Side-chain variants of a minibinder against a nucleotide pyrophosphohydrolase

The surface that the binder covered on this nucleotide pyrophosphohydrolase lay mainly along a helix near its N terminus, where hydrophobic side chains were flanked by polar and charged ones, and extended onto a nearby loop. All structures and binding effects described here were computed rather than measured and, however plausible, remain predictions.

Target sequence: MNVSEFQLMMRVIYYEKDLGRGAQGTLNRLRDEVEELREAISAGPGEAISEELADVLAWLASLANIVGMDLERAAMMKYDNACPRCASSPCKCI

Starting 90-residue minibinder: SPSFHAQVTDEDVAALRWLMGLDAEGNEEFLRALLQNELVDGEARAAIEAILETLRTDPKRGIREARTFYVRHMLKFSDFYQAEYRRANQ

A model of the two together, with the target as the first chain:
């Protein structure tokens, strides 16, 4: 399963709820989930990190649905196998 | 060219949501009907037949595999998904 397919899955499951929150409400939930990830990392290695990473990705995909963007396309247009700033792989930026 | 999500309509999402709600028997019936679709190539046929076997031996896993298949092949089979959704839901 790729990013576009995962984003479609989030649209099927959550779009009506996310639409009710709007873009700012959905972004606020993403921000909260990033804090949950921060806490999981601070607690040390464990399954909670994997779970919070999945939840962060799900909220980001839901946000992309609300703002009408394709996450995979946006990422690939910017990150084309090299640093978008210095055009090198690996990155040579100081 | 249009992005993946620009091609997905609200009716496509409604049909997918309906498919996600099918039990093991509903998924079997839908997948057997899909096998008759002329757009099913050798890889899609093999995947469908494997899911049908999993539905028989491990229904919960078969349902999850069917859901993944429906999402992955959304654009290819969208017309068929919508037609079956409309027929089932009037």
């Amino acid at each position: 399963m790729n990013v576009s397919e995962f984003q479609l899955m989030m649209r099927v499951i959550y779009y009506e709820k996310d639409l009710g929150r709007g873009a700012q409400g959905t972004l606020n939930r993403l921000r909260d989930e990033v804090e949950e990830l921060r806490e999981a990392i601070s607690a040390g290695p464990g399954e909670a990190i994997s779970e919070e990473l999945a939840d962060v990705l799900a909220w980001l995909a839901s946000l992309a649905n609300i703002v009408g963007m394709d996450l995979e396309r946006a990422a690939m247009m910017k990150y084309d196998n090299a640093c978008p700033r210095c055009a090198s792989s690996p990155c040579k930026c100081i | 060219s249009p992005s993946f999500h620009a091609q997905v309509t609200d009716e496509d999402v409604a049909a997918l949501r309906w498919l996600m709600g099918l039990d093991a028997e509903g998924n079997e019936e839908f997948l057997r009907a899909l096998l008759q679709n002329e757009l099913v190539d050798g890889e899609a046929r093999a995947a469908i037949e494997a899911i049908l076997e999993t539905l028989r031996t491990d229904p919960k896993r078969g349902i999850r595999e069917a859901r993944t298949f429906y999402v992955r092949h959304m654009l290819k089979f969208s017309d068929f998904y919508q037609a079956e959704y409309r027929r089932a839901n009037q």

In the starting model, Phe4, His5 and Val8 of the binder's N-terminal loop gathered around target Leu8. The binder's first helix lay against target Leu8, Arg11 and Val12, and its fourth helix met target Met1, Glu5 and Leu8. Every swap below was made in the binder, and each mutant was built from, and compared with, the best design so far.

The predicted grip of the p.Phe4Val/p.Arg72Leu mutant on the target loosened. Binder Phe4 had rested against target Ser4 and Leu8, with a backbone hydrogen bond to target Asp70, while Arg72 in the fourth helix had leaned on target Glu5. The mutant could not be placed reliably, so its contacts were unknown. Valine may have been too small to replace the ring, but the two swaps were not separated.

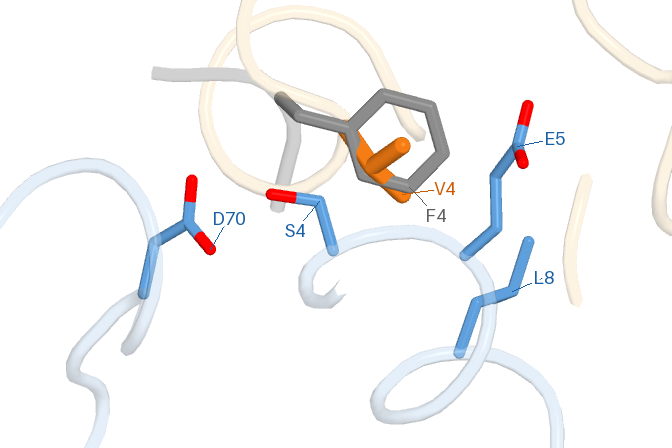
Close-up of p.Phe4Val, with the old side chain in gray, the new one in orange, and target Ser4, Glu5, Leu8 and Asp70 in blue. The close-ups each come from a single predicted structure, whose polar contacts are dashed; some don't hold up in repeat predictions, and the text doesn't count them.

We judged p.Phe4Asn/p.Arg72His a loss for predicted binding. Again, no dependable pose emerged. Asparagine is small and polar, a poor substitute for a phenyl ring beside target Leu8, and histidine lacks arginine's reach and steady positive charge near target Glu5. Either change could have been responsible.

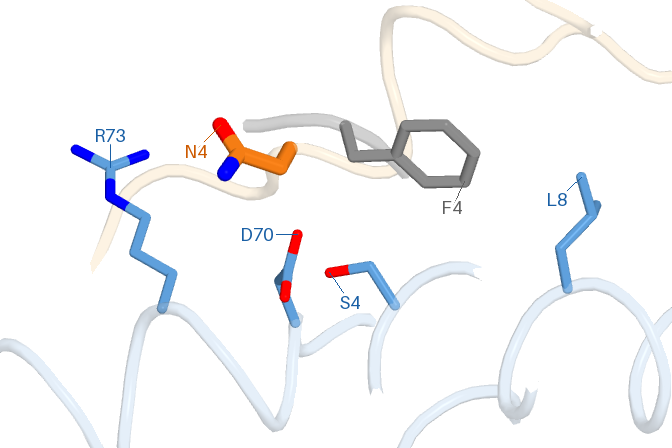
The p.Phe4Asn swap, with the mutant laid onto the earlier design's pose, beside target Ser4, Leu8, Asp70 and Arg73.

With p.Val8Glu present, the binder's hold on the target was expected to slacken. In the binder's loop, Val8 had touched target Leu8 and made a backbone hydrogen bond to target Arg11. The mutant's placement was uncertain, but the cost of putting a carboxylate against leucine plausibly outweighed any attraction to the arginine. The starting design was retained.

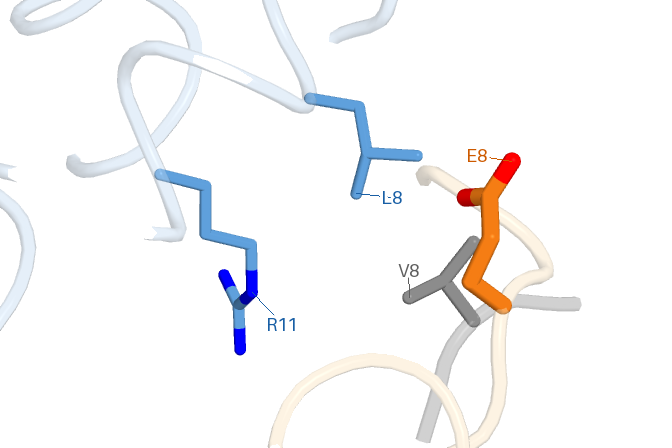
The p.Val8Glu swap with target Leu8 and Arg11.

Next came p.His5Leu/p.Val71Ile, which greatly improved computed binding. Binder Leu5 gave up the histidine's hydrogen bond to the backbone of target Ser4 but kept its contacts with target Gln7, Leu8 and Asp70. In the fourth helix, Ile71 still met target Glu5 and Leu8 and also reached target Met1. Elsewhere, binder Ser3 gained a hydrogen bond to target Asp70 as binder Phe4 lost its own and picked up a contact with target Glu5. Binder Arg17 added a hydrogen bond to the backbone of target Arg11. Fuller nonpolar packing around target Leu8 was a likely explanation, although neither swap could be credited alone. Both were carried forward.

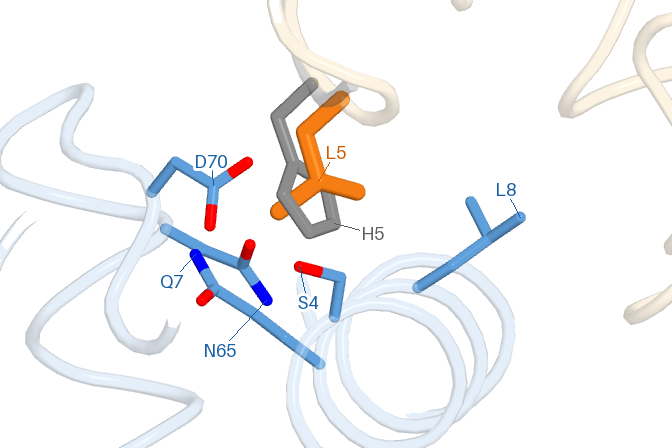
The p.His5Leu swap among target Ser4, Gln7, Leu8, Asn65 and Asp70.

The modelled grip of the p.Met20Phe mutant tightened. Met20, in the binder's first helix, had only grazed target Val12, whereas phenylalanine settled against target Val12 and Ile13. The broad, rigid ring probably covered this hydrophobic patch better than a flexible chain could. This single swap joined the best design so far.

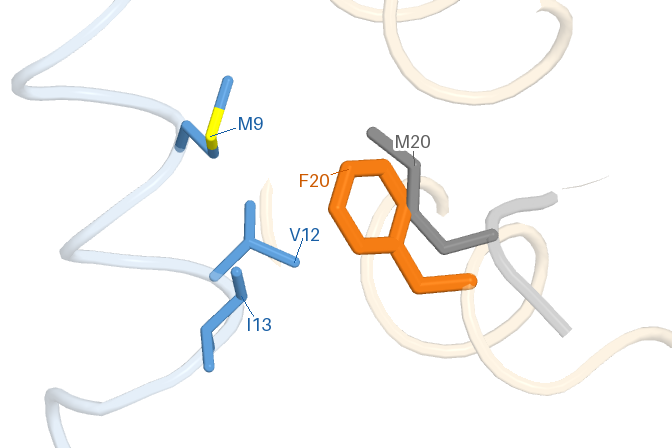
The p.Met20Phe swap with target Met9, Val12 and Ile13.

We rated p.Phe20Leu/p.Ile71Met a heavy loss for predicted binding. Binder Leu20 kept target Val12 but no longer reached target Ile13. Binder Ile71 had by then been in contact with target Met1, Glu5, Leu8 and Met9, of which methionine retained only Leu8 and Met9. The hydrogen bond from binder Arg17 to the backbone of target Arg11 also disappeared. Thinner packing from both helices may have accounted for the decline.

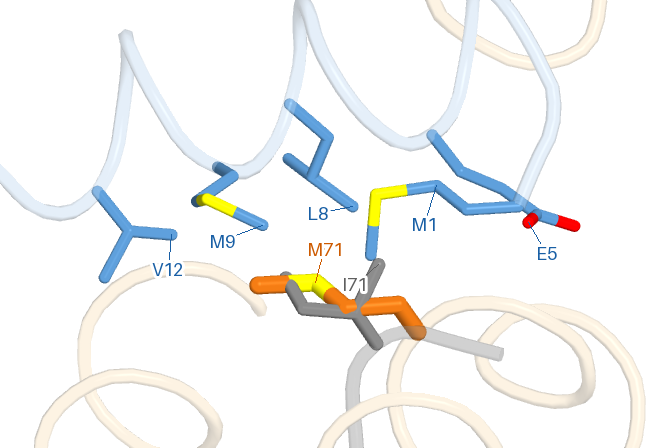
The p.Ile71Met swap with target Met1, Glu5, Leu8, Met9 and Val12.

When p.Leu16Ala was present, the binder's predicted hold stayed about the same. The shortened side chain in the first helix lost target Leu8 but still touched target Val12. Binder Arg17 lost its bond to the backbone of target Arg11, while binder Val13 gained contact with target Val12 and binder Arg72 formed a salt bridge with target Glu5. These gains may have offset the losses. The swap was not kept.

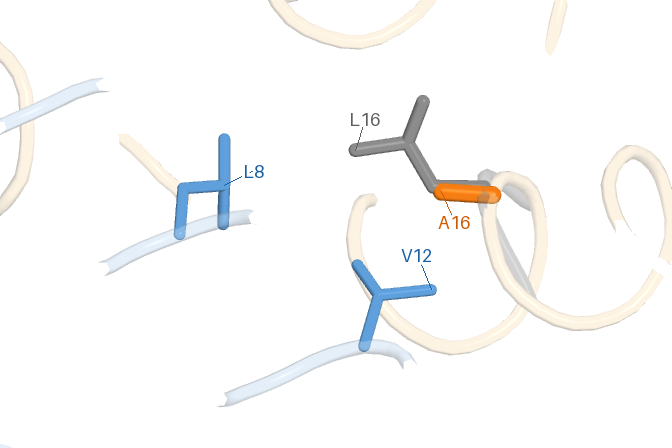
The p.Leu16Ala swap beside target Leu8 and Val12.

The next mutant carried p.Leu5Tyr/p.Thr68Leu, which worsened modelled binding. Binder Leu5 had nestled among target Ser4, Gln7, Leu8 and Asp70. Tyrosine left target Ser4 and Leu8 and formed hydrogen bonds to target Arg11 and Asn65. In the fourth helix, Thr68 had rested on target Met1, whereas leucine only brushed target Met1 and Met9. Binder Arg17 again lost its bond to the backbone of target Arg11. The new polar contacts apparently did not repay these losses.

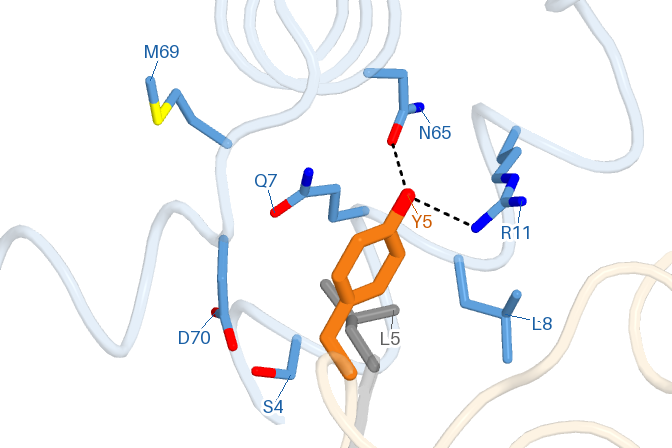
The p.Leu5Tyr swap with target residues including Gln7, Leu8, Arg11, Asn65 and Asp70.

The computed grip of the p.Leu5Arg/p.Arg17Tyr mutant weakened. Binder Arg5 abandoned target Leu8 for target Gly68, Met69 and Asp70, making a backbone hydrogen bond to the last, and brought its positive charge close to target Arg11. Binder Ser3 traded its hydrogen bond for simple contact with target Asp70 and Arg73. In the first helix, Arg17 had bonded to the backbone of target Arg11 and Val12 and formed a salt bridge with target Glu16, but tyrosine merely skimmed target Val12. Charge repulsion and the loss of these polar links could both have contributed.

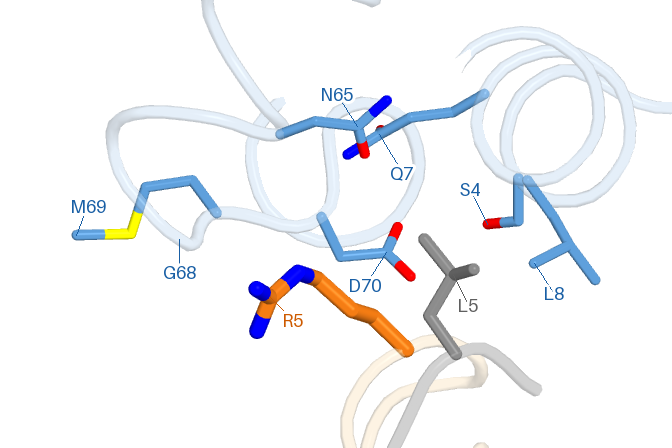
The p.Leu5Arg swap with target residues including Gln7, Leu8, Gly68, Met69 and Asp70.

We counted p.Leu5Asp as a setback for predicted binding. Aspartate touched only target Asp70, itself acidic. Binder Ser3 lost its hydrogen bond to that residue, and binder Val8 came away from target Leu8. Made alone, this swap showed that position 5 mattered in the models, probably because leucine helped seat the surrounding loop.

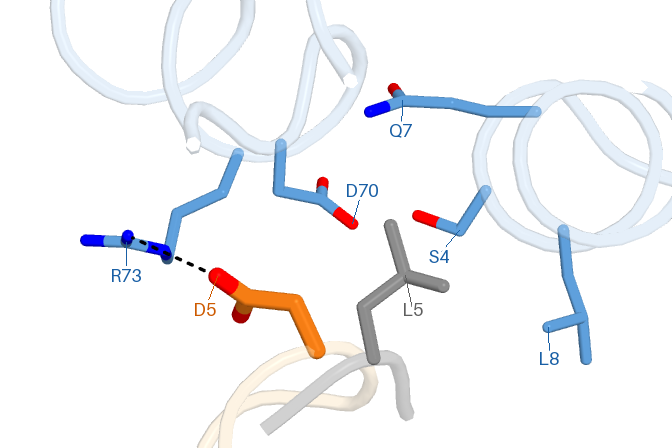
The p.Leu5Asp swap with target Ser4, Gln7, Leu8, Asp70 and Arg73.

With p.Ser3Glu/p.Phe20Leu in place, the binder's hold was predicted to loosen sharply. Glutamate in the loop forfeited the serine's hydrogen bond to target Asp70 and scarcely reached target Arg73. Binder Leu20 again fell short of target Ile13. Binder Val13 gained contact with target Val12, and binder Arg17 lost its bond to the backbone of target Arg11. Both mutants containing Leu20 had thus fared much worse, which suggested that the ring was important, though each carried a second swap.

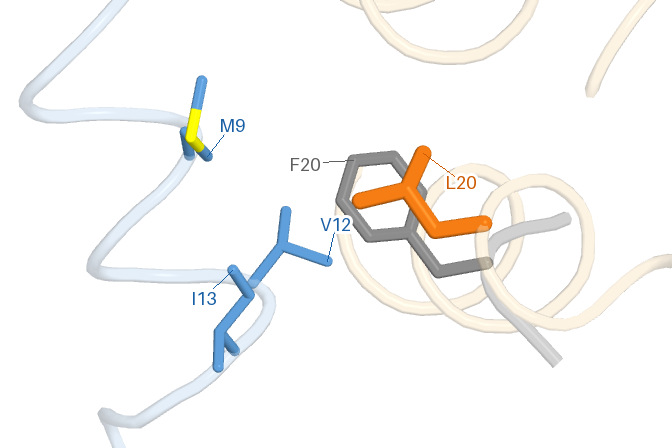
The p.Phe20Leu swap with target Met9, Val12 and Ile13.

Then came p.Asp10Gly/p.Leu16Ala, which left computed binding largely unchanged. Glycine in the first helix removed the salt bridge to target Arg11, and binder Ala16 again touched only target Val12. Binder Arg17 lost its bonds to the target backbone, while the salt bridge between binder Arg72 and target Glu5 reappeared. Since p.Leu16Ala alone had also been neutral, binder Asp10 seemed to add little, perhaps because water competes for such charged groups. Neither swap was retained.

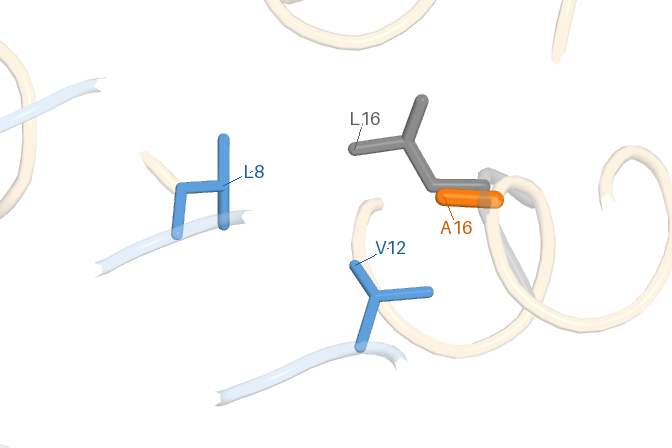
The p.Leu16Ala swap of the double mutant, with target Leu8 and Val12.

The expected grip of the p.Leu5Asn/p.Val8Gln mutant loosened greatly. Both original loop side chains had lain against target Leu8, and neither amide kept a stable contact with the target. Binder Ser3 lost its bond to target Asp70, and binder Phe4 parted from target Ser4 and Glu5. Polar residues at these positions appeared to release much of the loop.

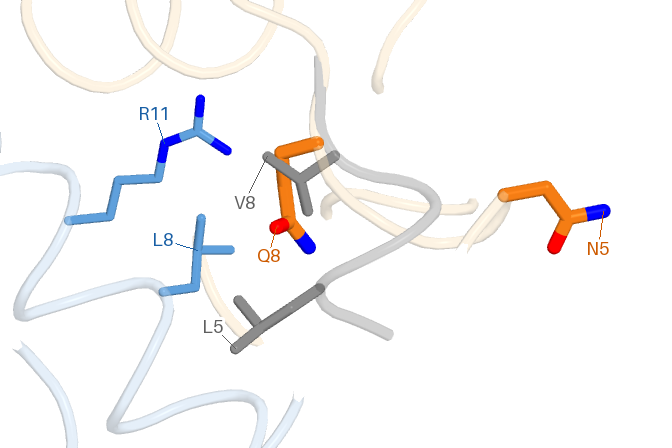
The p.Leu5Asn/p.Val8Gln swaps, with the earlier binder laid onto the new pose, beside target Leu8 and Arg11.

We considered p.Leu16Tyr/p.Thr68Leu a major loss for modelled binding. Binder Tyr16 kept target Val12 but lost target Leu8, while binder Leu68 met target Met1 as threonine had. The contacts did not explain the result, since alanine at position 16 had lost the same contact without penalty. Tyrosine may have been too bulky, but p.Thr68Leu had also appeared in an earlier unfavorable mutant.

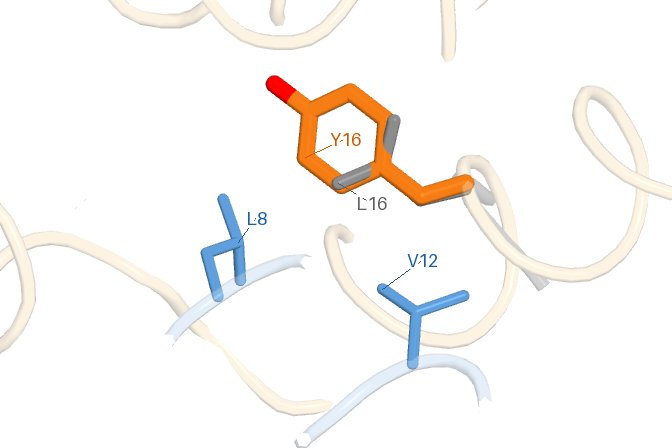
The p.Leu16Tyr swap with target Leu8 and Val12.

Once p.Val8Arg/p.Ile71Val was introduced, the binder's predicted hold became much weaker. No trustworthy pose was obtained. Arginine put a long, charged side chain where binder Val8 had met target Leu8, and valine trimmed the isoleucine that had spanned target Met1, Glu5, Leu8 and Met9. The result fitted a preference for a nonpolar residue at binder position 8, although each swap's share was unresolved.

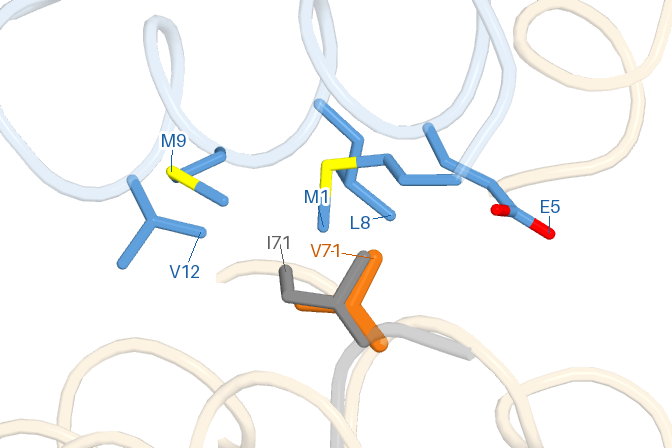
The p.Ile71Val swap with target Met1, Glu5, Leu8, Met9 and Val12.

Another mutant carried p.Pro59Val/p.Met74Ile, which improved predicted binding. Both positions lay in the binder's fourth helix. Neither proline nor valine at position 59 made lasting contact with the target. Binder Met74 no longer had a steady contact in the best design so far, and isoleucine only grazed target Leu8. These contacts hardly explained the gain, which may instead have reflected a better-formed helix. Both swaps were kept.

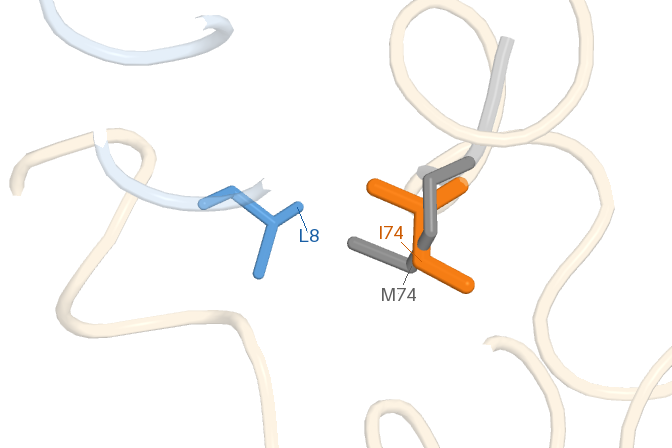
The p.Met74Ile swap beside target Leu8.

This mutant was the best design overall. It differed from the start by p.His5Leu/p.Met20Phe/p.Pro59Val/p.Val71Ile/p.Met74Ile, had a confidently modelled interface and was predicted to bind far better.

Final sequence: SPSFLAQVTDEDVAALRWLFGLDAEGNEEFLRALLQNELVDGEARAAIEAILETLRTDVKRGIREARTFYIRHILKFSDFYQAEYRRANQ

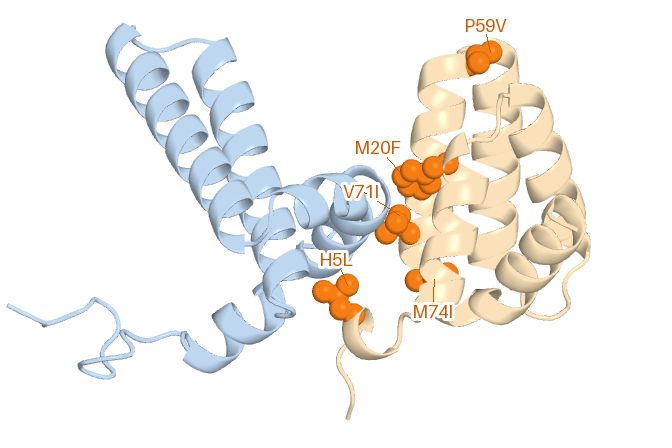
The whole final complex, with the target in pale blue, the binder in pale orange and the side chains that differ from the start as orange spheres.

Taken together, the predictions favored a binder that enclosed target Leu8 in nonpolar side chains and extended that cover to target Val12 and Ile13. On the binder, this meant phenylalanine at position 4, leucine at 5, valine at 8, isoleucine at 71 and phenylalanine at 20. Single swaps supported positions 5, 8 and 20, whereas the evidence for 4 and 71, and for Val59 with Ile74, came only from pairs. At the edges, the favored design kept binder Ser3 bonded to target Asp70, binder Arg17 engaged with the target backbone and target Glu16, and binder Thr68 against target Met1, though none was tested alone. Binder positions 10 and 16 tolerated smaller residues. The predictions weighed against charged or polar side chains at binder positions 5 and 8 and, less certainly, against smaller residues at 4 and 20, valine or methionine at 71, tyrosine at 16 and leucine at 68.